The target is glutathione peroxidase from Agaricomycetes.

Target sequence: MSAKDLVEKAIGGHQIAIFSKSYCPYCKRAKQLLKDNYPDATSVIYELDEMGEGSDIQAYLLQKTGQRTVPNVFIGQEHIGGCDDTVKAHSTKAIAPLLK

Starting nanobody, numbered sequentially along the chain: QVQLVESGGGLVQAGGSLRLSCAASGITSGFNILGWYRQAPGKERELVAGIFVSDGETYYADSVKGRFTISRDNAKNTVYLQMNSLKPEDTAVYYCAAIKKKLGVKHYWGQGTQVTVSS

All structures and binding changes here are computed, reflecting how a model judges each variant's interface, and none is measured.

## Asn32Arg and Ile33Leu

In the binder's CDR1, Asn32 hydrogen-bonds to the backbone of target Thr65, and both it and Ile33 rest against target Gly66. In silico, Asn32Arg with Ile33Leu should raise affinity, and this mutant becomes the current lead.

The old contacts survive, and Arg32 adds a hydrogen bond to target His79. Arginine's longer reach may be what helps, though Leu33 could share the credit.

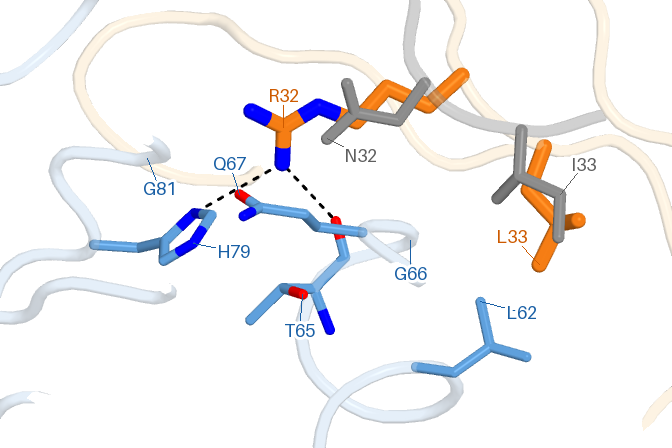
Asn32Arg and Ile33Leu near target Thr65, Gly66 and His79, with old side chains gray, new ones orange and target residues blue. In every panel, a dashed line is a polar contact in that particular model; the description keeps to bonds found in a majority of the models.

## Phe52Tyr and Gly104Leu

Phe52 in CDR2 lies against target Leu62 and Arg68, while Gly104 in CDR3 only grazes target Glu78 and His79. Together, Phe52Tyr and Gly104Leu are predicted to make the nanobody bind far worse.

The model cannot place this mutant reliably, leaving no contacts to interpret. The added hydroxyl or the added bulk might fit poorly.

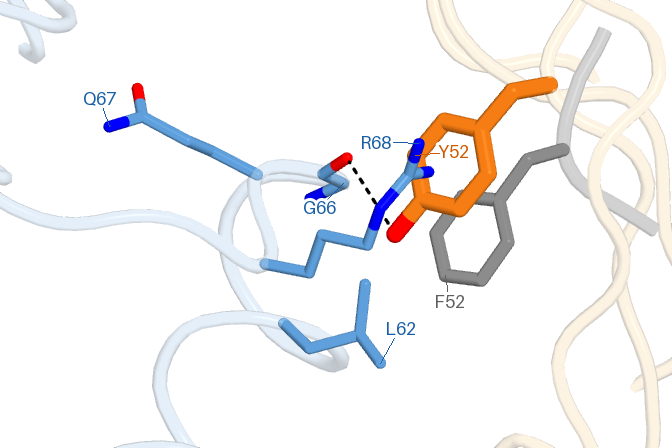
Phe52Tyr beside target Leu62 and Arg68.

## Gly104Gln

Gly104Gln changes only the binder's glycine at the edge of target Glu78 and His79. The model expects binding to hold about steady, and the mutation is not kept.

Gln104 hydrogen-bonds to target Glu78. A side chain can fit here in this lead, but an exposed hydrogen bond may gain little over bonding with water.

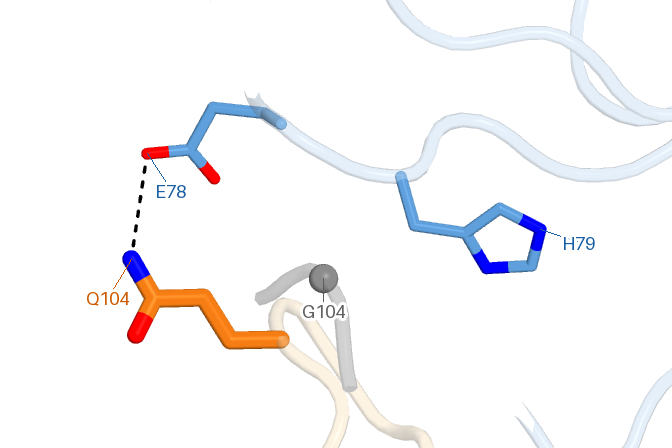
Gly104Gln beside target Glu78 and His79.

## Leu33Gln and Asp55Glu

The binder's Leu33 covers target Gly66, and Asp55 in CDR2 forms a salt bridge with target Arg68. With Leu33Gln and Asp55Glu in place, the binder is predicted to fall far short of the current lead.

No dependable complex emerges. Glutamine makes a nonpolar contact polar, and glutamate moves the charge farther out, so either could be responsible.

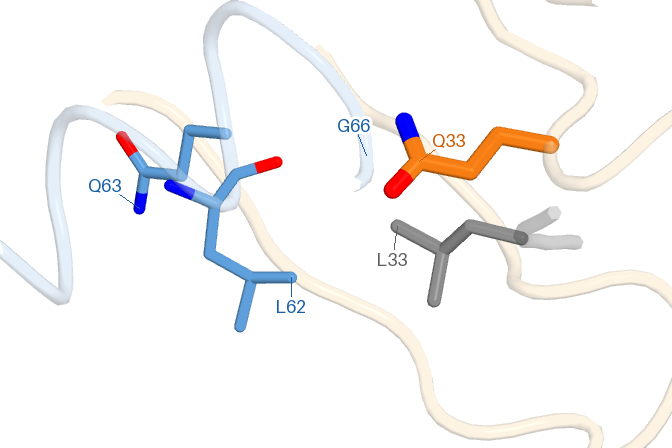
Leu33Gln near target Leu62, Gln63 and Gly66.

## Arg32Asn and Phe52Gln

Arg32 touches target Thr65, Gly66 and His79, and the Phe52 ring sits on target Leu62 and Arg68. In silico, Arg32Asn with Phe52Gln should lower affinity.

Asn32 gives up the His79 bond, while Gln52 merely brushes target Gly66, Arg68 and Thr69. The binder's Leu33 picks up Leu62, but that apparently cannot make up for losing both the ring and arginine's reach.

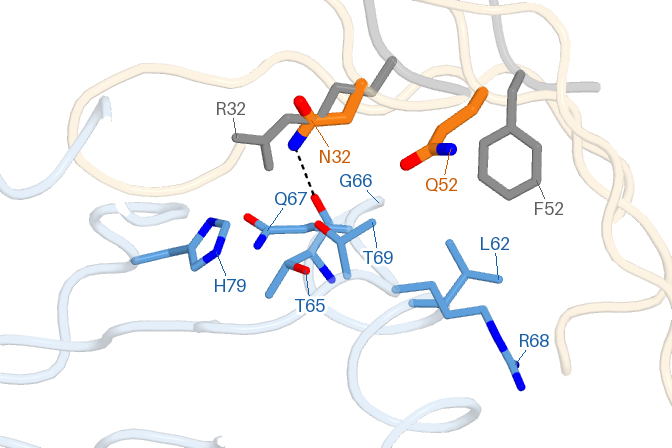
Arg32Asn and Phe52Gln near target Leu62, Gly66, Arg68 and His79.

## Lys101Tyr and His107Leu

In CDR3, Lys101 pairs with target Asp85 and bonds to the backbone of target Ile80. His107 bonds to the backbone of target Gln63 and Lys64. Lys101Tyr with His107Leu is modelled as a much weaker binder.

The nanobody docks differently, with Tyr101 against target Glu78, Ile80, Ala94 and Leu98, and Leu107 on target Thr92. The lost polar contacts probably helped fix its orientation.

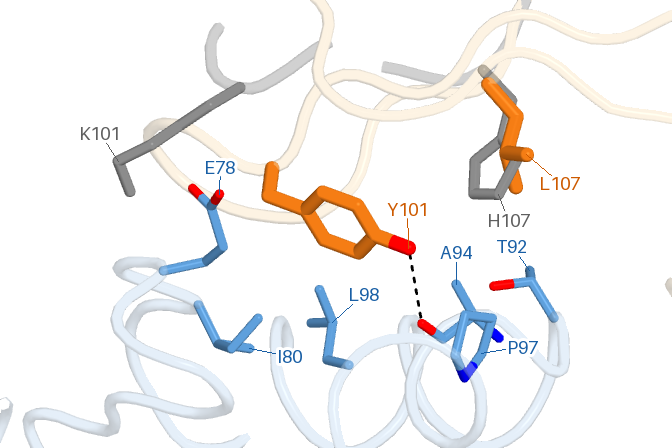
Lys101Tyr and His107Leu near target Ile80, Thr92, Ala94 and Leu98, with the old binder laid onto the new pose.

## Arg32Glu, Glu57Val, Ile99Thr and Lys101Val

The binder's Arg32 reaches target His79, Glu57 pairs with target Arg68, Ile99 rests on target Thr65 and Gly66, and Lys101 pairs with target Asp85. For Arg32Glu, Glu57Val, Ile99Thr and Lys101Val together, the model expects binding to fall sharply.

It finds no convincing arrangement. Removing salt-bridge partners while bringing an acid toward Asp85 plausibly spoils the charge match, though no single mutation can be blamed.

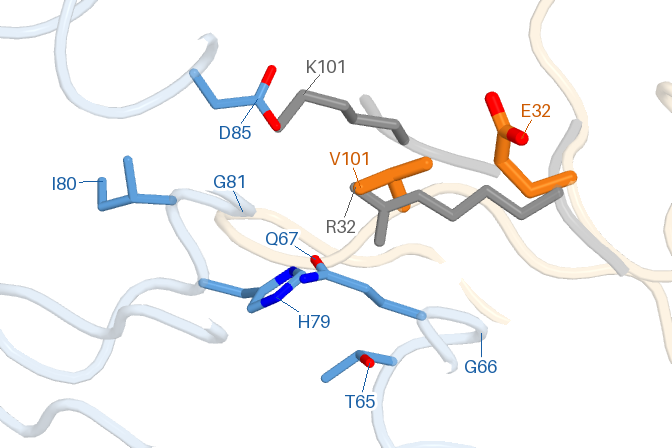
Arg32Glu and Lys101Val near target His79 and Asp85, with the mutant laid onto the earlier design's pose.

## Ile99Val, Lys100Arg, Lys102Met and Leu103Ile

In CDR3, Ile99 contacts target Thr65 and Gly66, Lys100 and Lys102 have no lasting partners, and Leu103 skims target Glu78. With Ile99Val, Lys100Arg, Lys102Met and Leu103Ile in place, the binder is predicted to outperform the current lead and replaces it.

Ile103 settles on target Ile80. Val99 keeps only Gly66, Arg100 stays free, and Met102 grazes target His79. The binder's Arg32 trades its Thr65 and His79 bonds for a salt bridge with target Asp85. That bridge and the Ile80 contact are plausible sources of the gain.

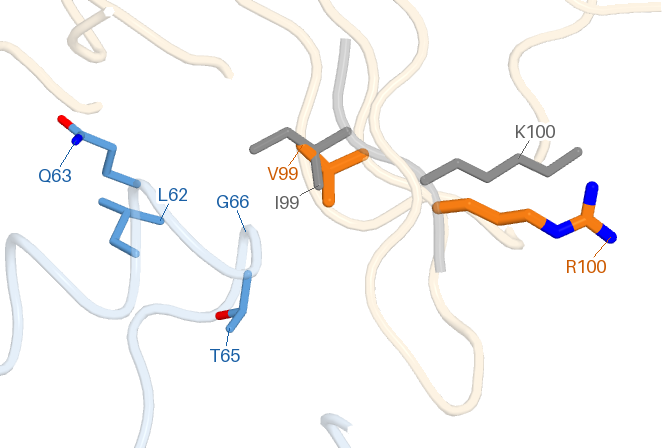
Ile99Val and Lys100Arg, shown with target Thr65 and Gly66.

## Val105Thr

Val105 in CDR3 leans on target Thr65. In silico, Val105Thr should raise affinity, and it is carried forward into the current lead.

Thr105 keeps Thr65 and also touches and hydrogen-bonds to target His79. Threonine has valine's shape with a hydroxyl replacing a methyl, so it likely satisfies the histidine without needing more room.

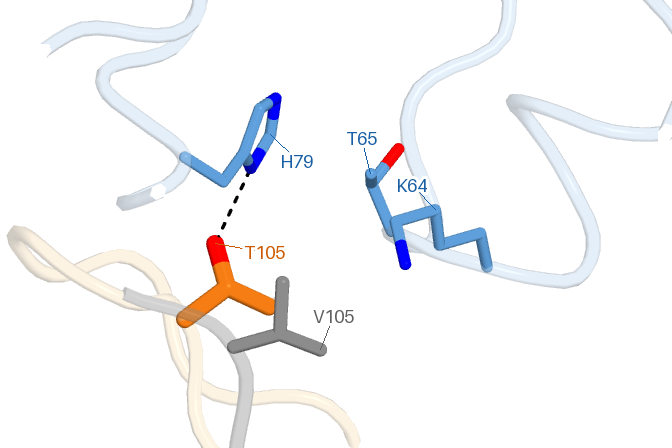
Val105Thr beside target Thr65 and His79.

## Val99Ala and Ile103Asp

The binder's Val99 now only brushes target Thr65 and Gly66, while Ile103 sits on target Ile80. Val99Ala with Ile103Asp is predicted to make binding far worse.

Ala99 remains marginal. Asp103 leaves Ile80 and lies near the like charge of target Glu78, and the bridge from binder Lys101 to target Asp85 disappears. Repulsion and lost hydrophobic contact seem likely causes, although Ala99 may contribute.

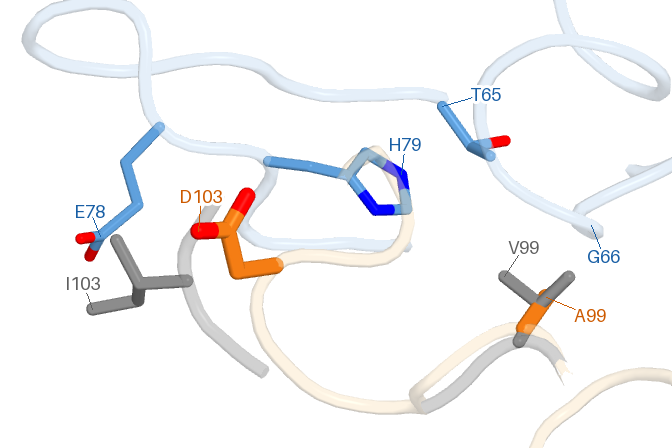
Ile103Asp and Val99Ala near target Thr65, Gly66, Glu78 and His79, with the old binder laid onto the new pose.

## Ile103Leu

Ile103Leu shifts a branch in the binder side chain that covers target Ile80. The model expects binding to fall.

Leu103 makes only glancing contact with target Glu78, His79 and Ile80, and binder Arg32 loses its bridge to target Asp85. The two residues are similarly hydrophobic, so isoleucine's branching near the backbone probably suits this spot better.

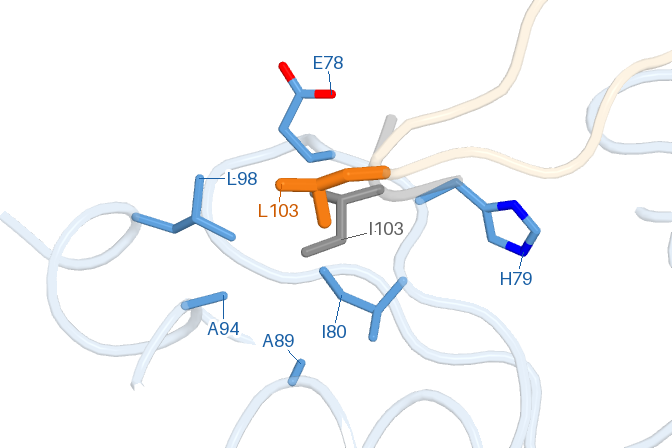
Ile103Leu near target Glu78, His79 and Ile80.

## Thr28Asp, Arg32Asn, Lys101Gly and Ile103Leu

Thr28 in CDR1 has no regular partner, Arg32 and Lys101 both pair with target Asp85, and Ile103 meets target Ile80. With Thr28Asp, Arg32Asn, Lys101Gly and Ile103Leu in place, the binder is expected to trail the current lead by a wide margin.

Asp28 stays free and Leu103 does reach Ile80. Asn32 bonds to the backbone of target Thr65, and the Gly101 backbone bonds to target His79. Neither can offer Asp85 a positive charge, which may explain why the drop exceeds that of Ile103Leu alone.

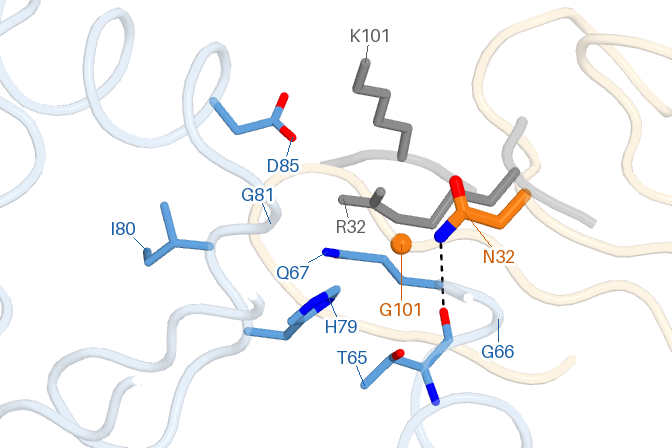
Arg32Asn and Lys101Gly near target Thr65, His79 and Asp85.

## Ser54Thr and Gly104His

Ser54 in CDR2 just reaches target Arg68, and Gly104 now shares a backbone-to-backbone hydrogen bond with target His79. In silico, Ser54Thr with Gly104His should lower affinity greatly.

Thr54 has no stable contact. His104 lies on target Glu78 without the backbone bond, and binder Ile103 comes off target Ile80. The ring may displace the loop, though Thr54 cannot be cleared.

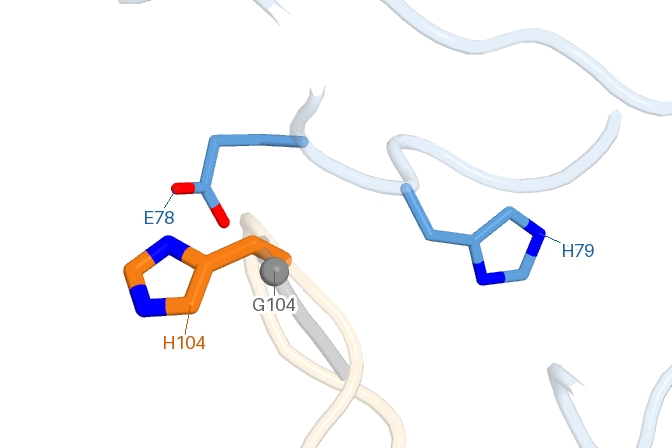
Gly104His beside target Glu78 and His79.

## Gly104Arg

Gly104Arg alone replaces the binder's glycine that bonds to the backbone of target His79. The nanobody is predicted to bind much worse.

Arg104 lies against target Glu78 without forming a salt bridge. The backbone bond passes to binder Thr105, Ile103 moves from target Ile80 to Ala94, and Lys101 loses target Asp85. Glutamine was tolerated before this backbone bond formed, so the rearranged loop may depend more on glycine.

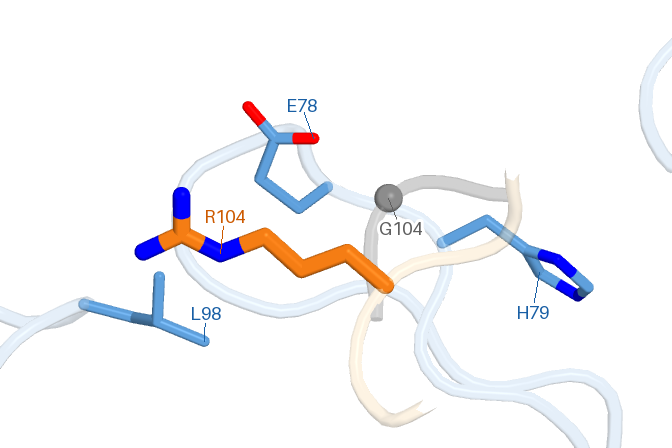
Gly104Arg near target Glu78, His79 and Leu98.

## Arg32Lys and Tyr59Val

Arg32 rests on target Gly66 and pairs with target Asp85, while Tyr59 in CDR2 covers target Leu62. For Arg32Lys with Tyr59Val, the model expects binding to fall steeply.

Lys32 keeps Gly66 but bonds to the backbone of target Thr65 instead of bridging to Asp85. Val59 still touches Leu62, with a smaller side chain. Charge alone may not replace arginine, but the lost ring could matter as much.

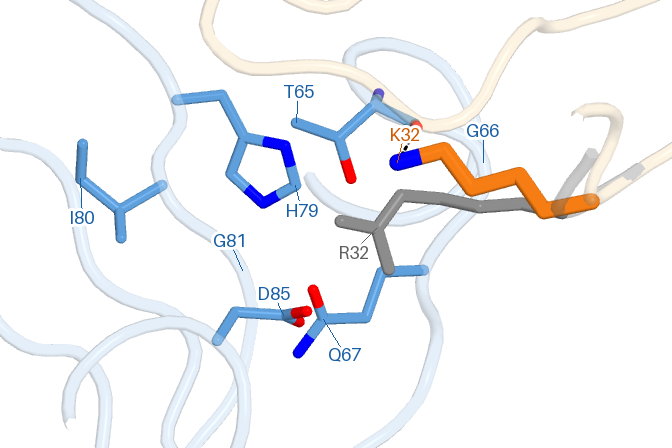
Arg32Lys near target Thr65, Gly66 and Asp85.

## Val99Trp

The binder's Val99 sits at the fringe of target Thr65 and Gly66. With Val99Trp in place, the binder is predicted to underperform the current lead by a large margin.

Trp99 spreads across target Lys64, Thr65 and Gly66, but framework Leu47 loses its hold on target Gln63, and framework Glu44 no longer presses against target Lys4. The large ring probably wedges the framework away.

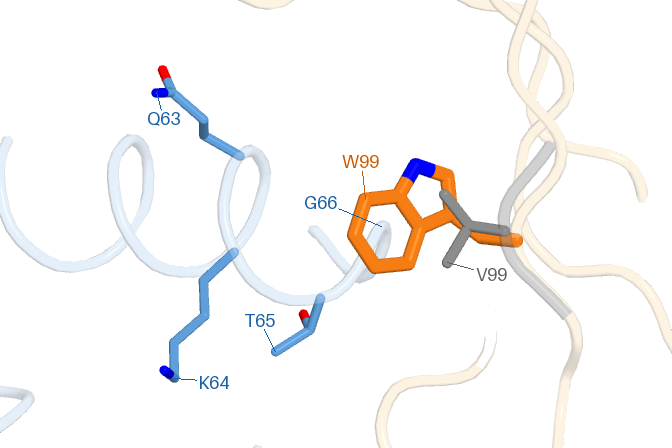
Val99Trp near target Gln63, Lys64, Thr65 and Gly66.

## Phe52Tyr and Gly104Ala

The binder's Phe52 contacts target Leu62 and Arg68, and Gly104 bonds to the backbone of target His79. In silico, Phe52Tyr with Gly104Ala should lower affinity drastically.

The model gives no trustworthy complex. Both mutants carrying Tyr52 behave this way, casting suspicion on its hydroxyl, but both also replace Gly104.

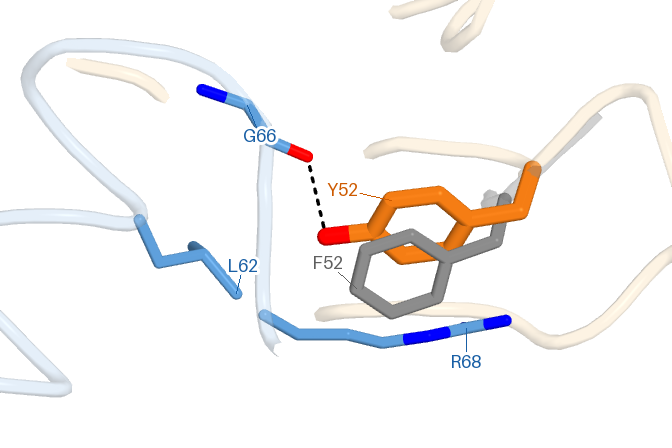
Phe52Tyr beside target Leu62, Gly66 and Arg68.

## What this target wants

The best design is the Val105Thr mutant, which also carries Asn32Arg, Ile33Leu, Ile99Val, Lys100Arg, Lys102Met and Leu103Ile. Its interface is modelled with confidence, and it is predicted to bind far better than the starting nanobody.

Final sequence: QVQLVESGGGLVQAGGSLRLSCAASGITSGFRLLGWYRQAPGKERELVAGIFVSDGETYYADSVKGRFTISRDNAKNTVYLQMNSLKPEDTAVYYCAAVRKMIGTKHYWGQGTQVTVSS

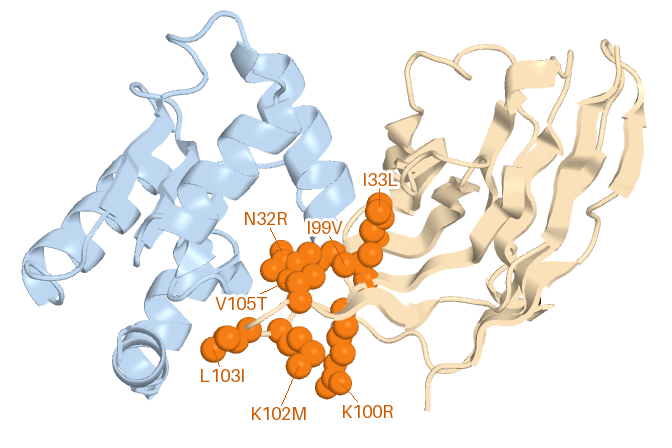
The final complex, with the target pale blue, the binder pale orange and side chains that differ from the start as orange spheres.

The predictions favor complementary charges: binder Arg32 and Lys101 for target Asp85, and binder Asp55 for target Arg68. They also favor keeping the aromatic rings of binder Phe52 and Tyr59 on target Leu62, and nonpolar Leu33 on target Gly66. These preferences rest on combined mutations. Framework Tyr37 and Leu47 hold target Gln63, and Glu44 pairs with target Lys4, though none of these was varied.

The clearest evidence comes from single mutations in CDR3. There the predictions favor branched, hydrophobic Ile103 on target Ile80, Gly104 to bring the backbone up to target His79, and a small hydroxyl-bearing Thr105 to bond with that histidine. They argue against a bulky ring at binder position 99, large side chains at 104 in the final loop and, less directly, an acid near target Glu78 or the loss of the positive charges facing target Asp85.